# Nanobody swaps against a DUF1330 domain-containing protein

The target was a DUF1330 domain-containing protein from Pseudomonadota.

Target sequence: MSAYVIGHVTVRDQEAWAAYRARVPDTLAPWFGELLFRGHLAEVLAGDHPHRAVVALKFPTAREARGWHDSAAYQALLPLRDRAADVTLLRFDGDESSGAD

Starting nanobody, numbered sequentially rather than by an antibody scheme: QVQLVETGGGSVQAGDSLTLSCAASERLSNIYYMGWYRQVPGKEREPVAALALREDFTNYADSVEGRFTISRDNAKNTMYLRMSSLKPEDTAVYYCAASLRNSKELGLLYWGQGTQVTVSS

A model of the two together, with the target as the first chain:
């Protein structure tokens, strides 16, 4: 079952954020992580949402996603990430495709 | 940049073993990540095995775990994939990939040209 990591981001330091983003891809490869997309909030269609940017990552399973997040390589980036932005980072497990809404 | 050369592909019967090699033009101490991917015609490349060289950490796709083993020989600047208990569904072109520690473009993967593995039932 695929795992997805969704980051909701409000950038506070553009230079630090650019530096952080440049480093993340190397941390994904050993865990088979894949960037699905990045985006900016264009419109709130329903509800309230405090962040202005989004990133979506995909991993083969929850084990790889947890391994990535807890890895020495990614954890070393947290001081830079925390200086750069307010981030809410969430892991979702994917549903099987045959039951999709 | 780094050149990667895969060898060891071929045709075998189901249940056989085969070992692939990936020789790198850089010292492995200059490489952050090496891994194996495979591709069946008409499909995207899929990951098979990964080696994070600094941490000496390995990871495997679920479909090969327990059957395949990634390893390395630092003196020869070579990574290996030992494939045991091969199945027809393992038939693919196998590619090695690597990223350098000092690449200007972090996350850039360098790819070999691929080696064919064919497993008959």
């Amino acid at each position: 079952m695929s795992a997805y990591v969704i980051g909701h981001v409000t950038v506070r330091d553009q230079e630090a954020w650019a530096a952080y983003r440049a480093r993340v891809p190397d941390t994904l490869a050993p865990w088979f992580g894949e960037l699905l997309f990045r985006g900016h909030l264009a419109e709130v269609l329903a509800g309230d949402h405090p962040h202005r940017a989004v990133v979506a990552l995909k991993f083969p399973t929850a084990r790889e996603a947890r391994g990535w997040h807890d890895s020495a390589a990614y954890q070393a980036l947290l001081p830079l990430r925390d200086r750069a932005a307010d981030v809410t980072l969430l892991r979702f497990d994917g549903d099987e495709s045959s039951g999709a809404d | 940049q780094v050149q990667l050369v895969e060898t060891g592909g071929g045709s075998v019967q189901a249940g056989d073993s085969l070992t692939l090699s990936c020789a790198a033009s850089e010292r492995l101490s200059n490489i952050y990540y090496m891994g194996w991917y495979r591709q069946v015609p008409g499909k995207e490349r899929e990951p098979v095995a990964a080696l994070a060289l600094r941490e000496d950490f390995t990871n495997y796709a679920d479909s090969v775990e327990g059957r395949f083993t990634i390893s390395r020989d630092n003196a020869k600047n070579t990574m290996y994939l030992r494939m045991s208990s091969l199945k027809p569904e393992d038939t693919a072109v196998y590619y090695c990939a690597a990223s350098l520690r000092n690449s200007k473009e972090l996350g850039l993967l360098y790819w070999g040209q691929g080696t064919q593995v064919t497993v008959s039932s």

All structures and binding effects here were computed rather than measured, so each is a prediction.

## The CDR loops around target Asp26 and Pro30

Trial 1 swapped tyrosine 32 to asparagine in CDR1, and leucine 106 to proline and leucine 108 to tyrosine in CDR3. Tyr32 had rested against target Asp26 and Pro30, and Leu106 against target Ala22 and Asp26; Leu108 had no stable contact. I'd call the trio a predicted winner, and it was carried forward. Asn32 only grazed target Asp26, Pro106 kept Ala22, and Tyr108 found no lasting partner. Proline may have stiffened the loop, but no single swap could be credited.

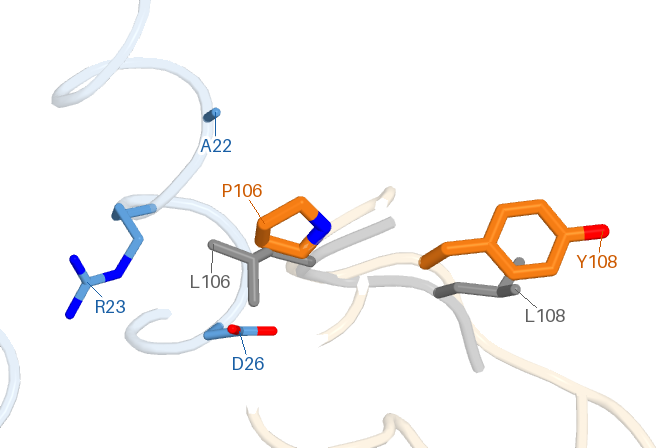
Leucine 106 to proline and leucine 108 to tyrosine near target Ala22, Arg23 and Asp26, with old side chains gray, new ones orange and target residues blue. These views use one predicted model apiece and draw its polar contacts as dashes; the text counts only contacts that most of the models share.

Trial 2 swapped asparagine 59 to aspartate in CDR2. Asn59 had hydrogen-bonded to the backbone of target Pro30 and leaned on target Phe32. The predicted call: far worse than the best design so far. The binder could no longer be placed reliably. A backbone carbonyl needs a hydrogen-bond donor, which asparagine supplies and aspartate lacks, so that bond was probably lost.

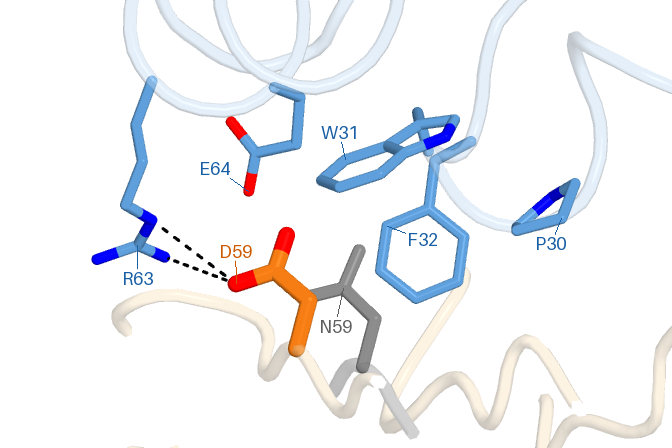
Asparagine 59 to aspartate, with target Pro30, Trp31, Phe32, Arg63 and Glu64.

Trial 3 swapped asparagine 32 to lysine and tyrosine 33 to glutamate in CDR1, and alanine 50 to tyrosine in CDR2. Asn32 had brushed target Asp26, Tyr33 had covered target Ala29 and Pro30, and Ala50 had sat against target Pro30 and Phe32. This binder was predicted to fall far short of the best design so far. No dependable binding arrangement emerged. Charge on a nonpolar patch or crowding at position 50 could each have been responsible.

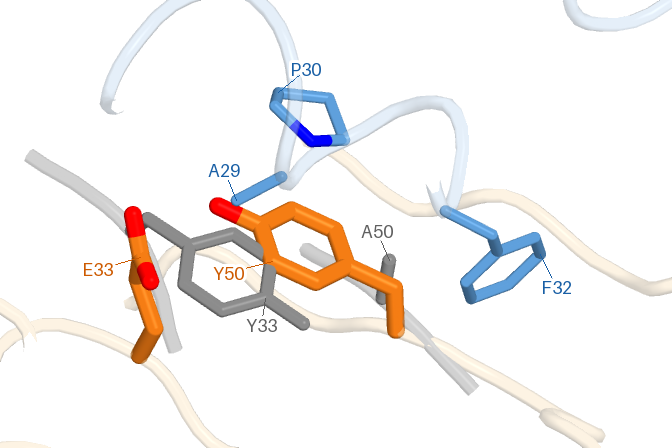
Alanine 50 to tyrosine and tyrosine 33 to glutamate, with target Ala29, Pro30 and Phe32.

Trial 4 swapped tyrosine 33 to phenylalanine, phenylalanine 57 to tyrosine and proline 106 to asparagine, one in each CDR. Tyr33 had touched target Ala29 and Pro30, Phe57 target Pro30 and Trp31, and Pro106 target Ala22. The modeled consequence was greatly weakened binding. Phe33 kept both partners, Tyr57 kept only Trp31, and Asn106 held none. Binder Gly107 also lost its backbone hydrogen bond to target Asp26, suggesting that CDR3 had loosened.

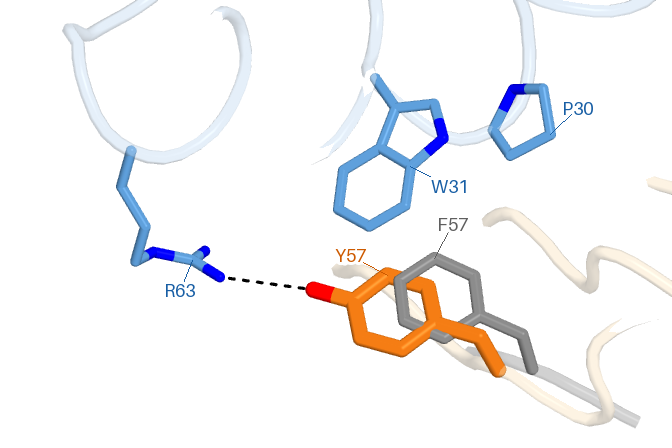
Phenylalanine 57 to tyrosine, with target Pro30, Trp31 and Arg63.

## The contact patch and its surroundings

Trial 5 swapped arginine 54 to alanine, at a CDR2 position with no regular target contact. I'd call it a winner for predicted binding, and it joined the best design so far. Ala54 had no regular contact either, so the contacts at this position did not explain the gain.

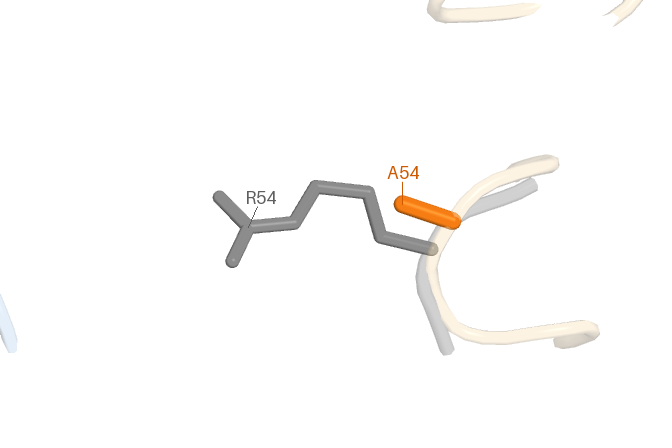
Arginine 54 to alanine, with no target residue near enough to draw.

Trial 6 swapped tyrosine 33 to aspartate, replacing the CDR1 ring that lay over target Ala29 and Pro30. The computed call: far worse. The binder's placement became uncertain. A short, charged side chain probably could not cover those nonpolar residues, and would be costly to strip of water.

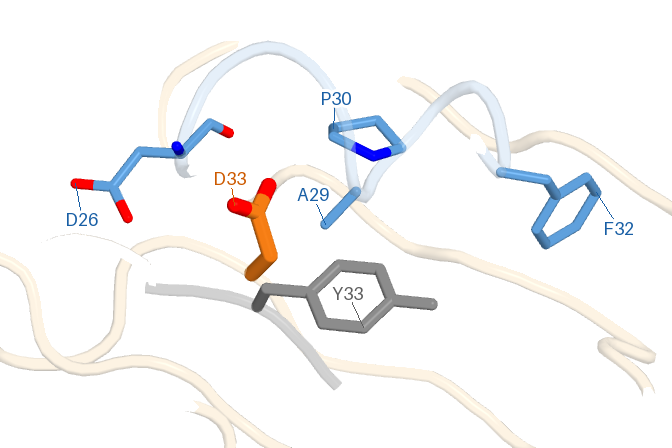
Tyrosine 33 to aspartate, with target Asp26, Ala29, Pro30 and Phe32.

Trial 7 swapped proline 106 to lysine, where CDR3 met Ala22 on a target helix. The binder with lysine was predicted to underperform the best design so far. Lys106 still reached Ala22, while binder Asp62 in the framework came near the like-charged target Glu64. That repulsion, or the loss of proline's rigidity, may have been the cost.

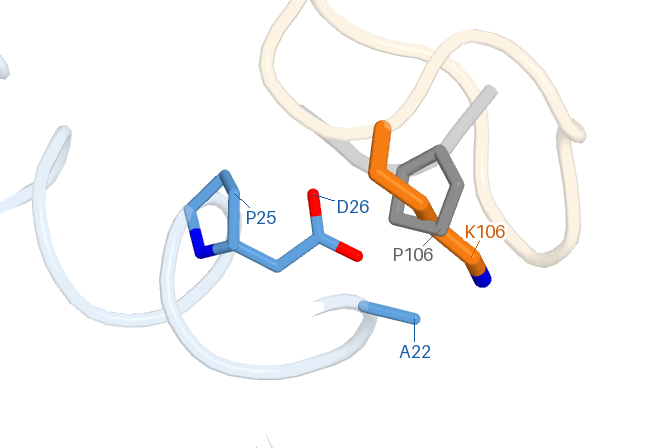
Proline 106 to lysine, with target Ala22, Pro25 and Asp26.

Trial 8 swapped asparagine 30 to arginine in CDR1 and leucine 109 to phenylalanine in CDR3. Neither old residue had consistently touched the target. The consequence was much weaker predicted binding. Arg30 made no lasting contact, Phe109 skimmed target Ala29, and binder Asn59 lost a hydrogen bond it had been making to target Arg63. The binder may have shifted at the expense of CDR2.

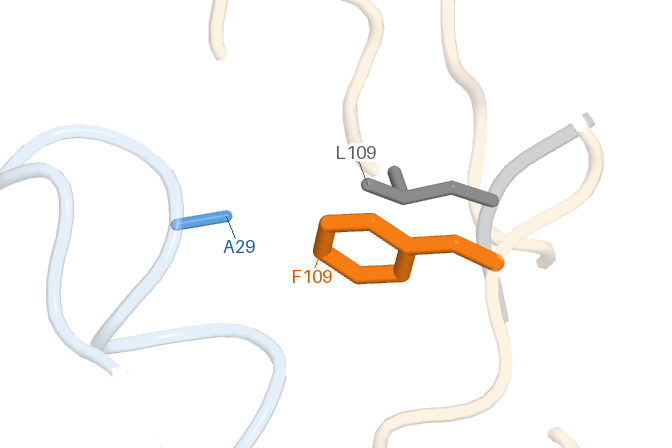
Leucine 109 to phenylalanine, with target Ala29.

## CDR2 and the target's loop at Pro30 to Phe32

Trial 9 swapped phenylalanine 57 to tryptophan. Phe57 had nestled against target Pro30 and Trp31. I'd call this a heavy loser for predicted binding. The model gave no trustworthy complex. Tryptophan is also aromatic, so its larger double ring was probably the wrong shape for the site.

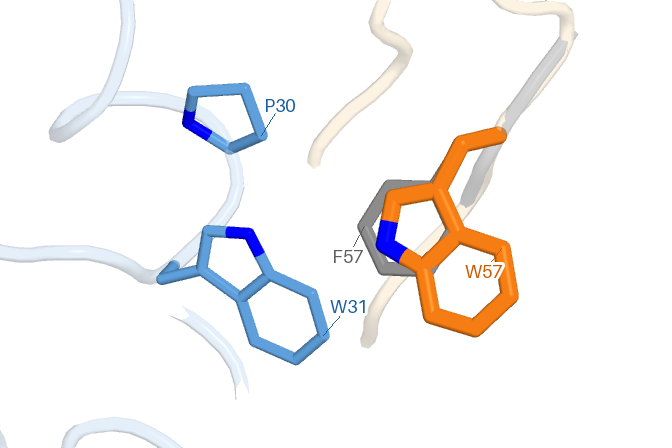
Phenylalanine 57 to tryptophan, overlaid on the earlier design's pose, with target Pro30 and Trp31.

Trial 10 swapped tyrosine 33 to phenylalanine and asparagine 59 to threonine. Tyr33 had lain on target Ala29 and Pro30, while Asn59 had hydrogen-bonded to the target's Pro30 backbone, Arg63 and Glu64. The predicted call: far worse. Phe33 preserved the packing. Thr59 kept the backbone bond and touched target Phe32 and Glu64, but no longer hydrogen-bonded to Arg63 or Glu64. One hydroxyl probably could not replace the amide's several bonds, though removing the hydroxyl of Tyr33 may also have mattered.

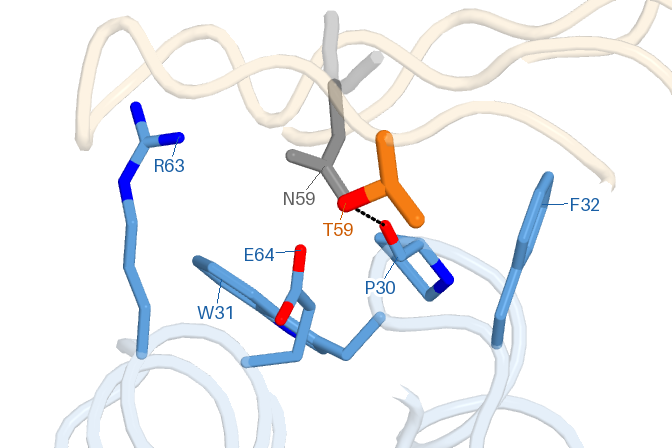
Asparagine 59 to threonine, with target Pro30, Trp31, Phe32, Arg63 and Glu64.

## CDR3 and CDR1 along the target helix

Trial 11 swapped tyrosine 108 to valine and leucine 109 to phenylalanine, two CDR3 residues without persistent target contacts. In the prediction, this binder trailed the best design so far by a wide margin. Val108 had no steady partner, Phe109 settled on target Ala29, and binder Pro106 gained target Arg23. However, target Arg63 lost both its hydrogen bond with binder Asn59 and its salt bridge with binder Asp62. Extra helix contact seemed to cost polar bonds elsewhere, as in trial 8, although Phe109 was never tested alone.

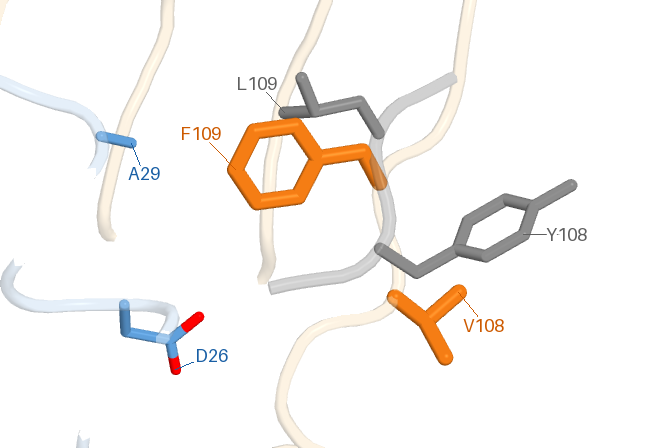
Leucine 109 to phenylalanine and tyrosine 108 to valine, with target Asp26 and Ala29.

Trial 12 swapped leucine 28 to phenylalanine in CDR1, along with two reversions, asparagine 32 to tyrosine and proline 106 to leucine. Leu28 had no stable contact, Asn32 had grazed target Asp26, and Pro106 had touched target Ala22. The computed consequence was sharply weakened binding. Tyr32 pressed against Asp26 and hydrogen-bonded to its backbone, Leu106 kept Ala22, and Phe28 stayed unengaged. Binder Asp62 again approached target Glu64. Repulsion or a floppier CDR3 may have outweighed the new bond, and Phe28 could not be ruled out.

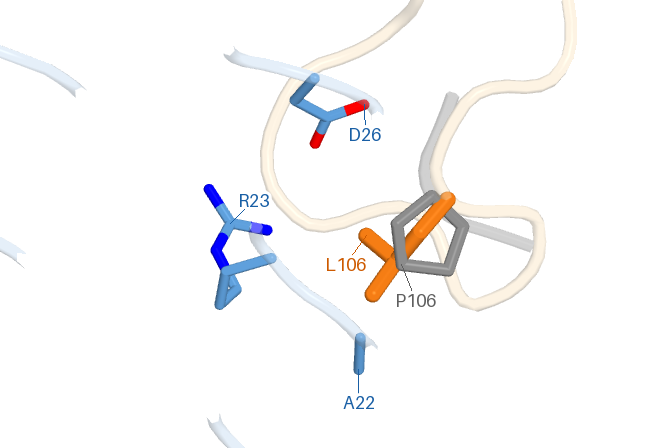
Proline 106 to leucine, with target Ala22, Arg23 and Asp26.

## CDR2 and CDR3, from center to rim

Trial 13 swapped alanine 52 to glycine and asparagine 59 to glutamate in CDR2, and glycine 107 to arginine in CDR3. Ala52 had touched target Pro30, Asn59 had bonded to target Pro30, Arg63 and Glu64, and the Gly107 backbone had bonded to target Asp26. I'd call the set a predicted loser by a large margin. No reliable placement remained, plausibly because packing and hydrogen bonds were disturbed together.

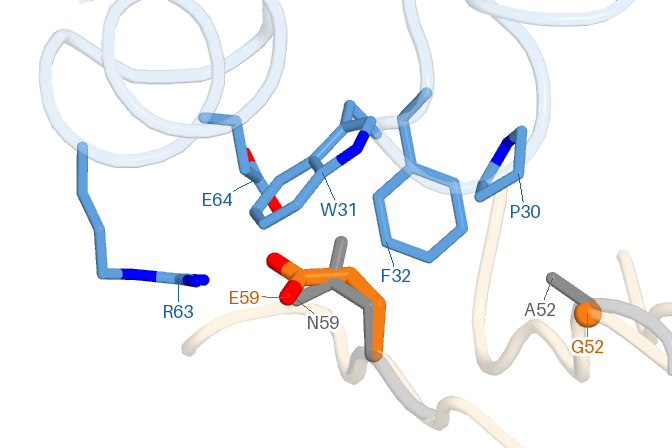
Asparagine 59 to glutamate and alanine 52 to glycine, overlaid on the earlier design's pose, with target Pro30, Trp31, Phe32, Arg63 and Glu64.

Trial 14 swapped phenylalanine 57 to isoleucine and asparagine 59 to phenylalanine. Phe57 had lain against target Pro30 and Trp31, and Asn59 had linked target Pro30, Arg63 and Glu64. The modeled call: far worse. The binder found no convincing position. Isoleucine lacks a flat ring and phenylalanine cannot make the amide's hydrogen bonds, so either swap might have sufficed.

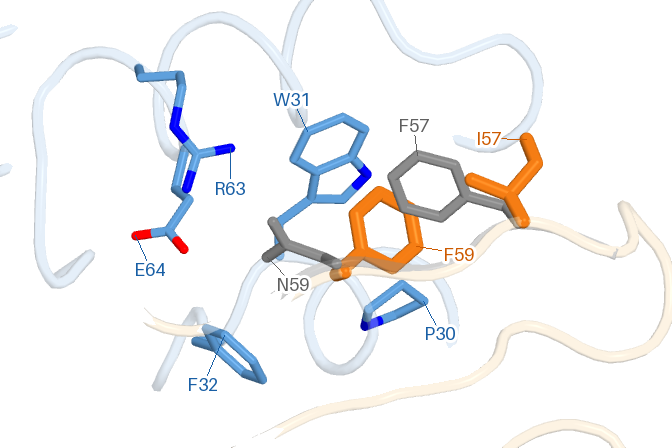
Asparagine 59 to phenylalanine and phenylalanine 57 to isoleucine, overlaid on the earlier design's pose, with target Pro30, Trp31, Phe32, Arg63 and Glu64.

Trial 15 swapped glycine 107 to arginine alone. The glycine's backbone had hydrogen-bonded to target Asp26. This binder was predicted to bind far less well than the best design so far. Arg107 leaned on target Pro25, lost the backbone bond and formed no salt bridge with Asp26. Glycine's small size or backbone freedom probably let the loop approach closely enough to bond.

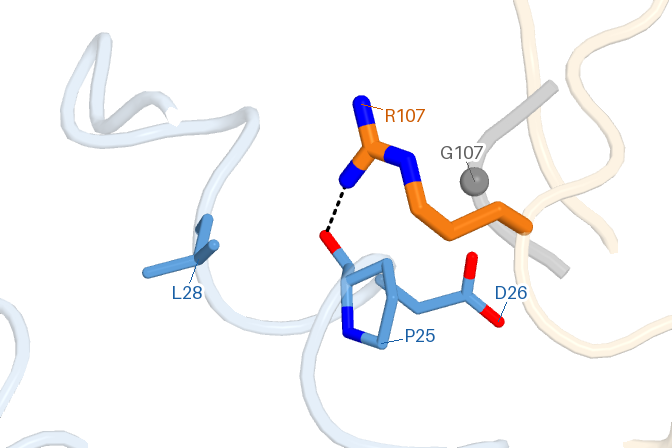
Glycine 107 to arginine, with target Pro25, Asp26 and Leu28.

Trial 16 swapped glutamate 55 to aspartate in CDR2 and asparagine 102 to glycine in CDR3. Glu55 had just reached target Ala73, and Asn102 had no regular contact. The predicted consequence was strengthened binding, and both swaps were kept. Neither new residue held a target contact, leaving the gain unexplained and the credit undivided.

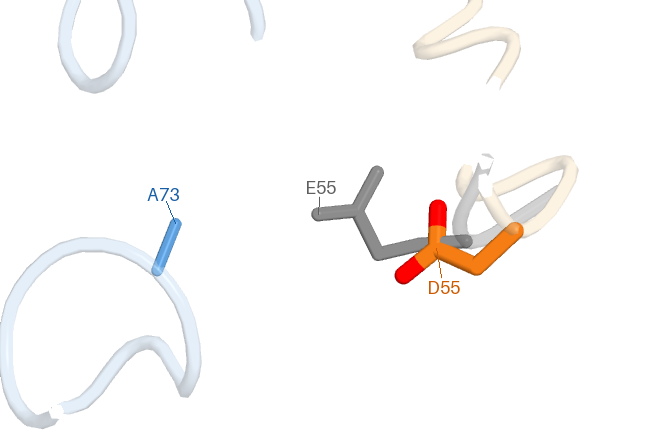
Glutamate 55 to aspartate, with target Ala73.

## The whole interface

The best design overall came from trial 16 and carried Asn32, Ala54, Asp55, Gly102, Pro106 and Tyr108. It was predicted to bind far better than the start, with a confidently modeled interface.

Final sequence: QVQLVETGGGSVQAGDSLTLSCAASERLSNINYMGWYRQVPGKEREPVAALALADDFTNYADSVEGRFTISRDNAKNTMYLRMSSLKPEDTAVYYCAASLRGSKEPGYLYWGQGTQVTVSS

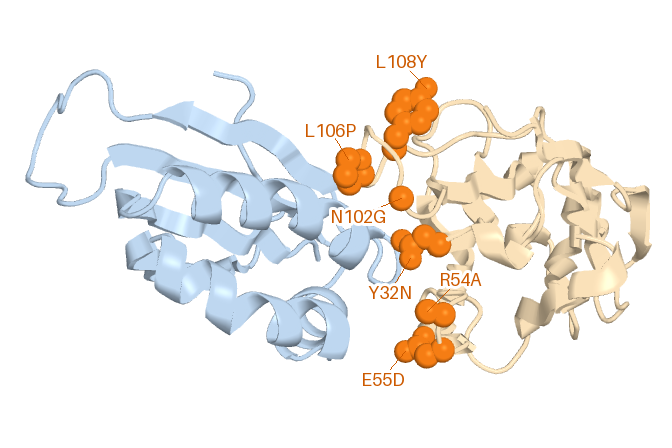
The final complex, with the target pale blue, the binder pale orange and side chains that differ from the start as orange spheres.

The predictions favored snug nonpolar cover over the target's Ala29 to Phe32. The binder supplied it through aromatic Tyr33 and Phe57, small Ala50 and Ala52, and framework Pro47. They also favored a neutral amide at binder position 59, bonding to the target's Pro30 backbone, Arg63 and Glu64, with the binder's Tyr60 backbone and acidic Asp62 also holding Arg63. Along the helix, they favored binder Pro106 against target Ala22 and binder Gly107 bonded to target Asp26.

The predictions argued against acidic side chains at binder positions 33 and 59, tryptophan at 57, lysine at 106, arginine at 107, and extra helix packing that came with lost bonds to target Arg63. The improving swaps added no target contacts of their own, so the favored approach was to preserve the central contacts and vary the loop residues around them.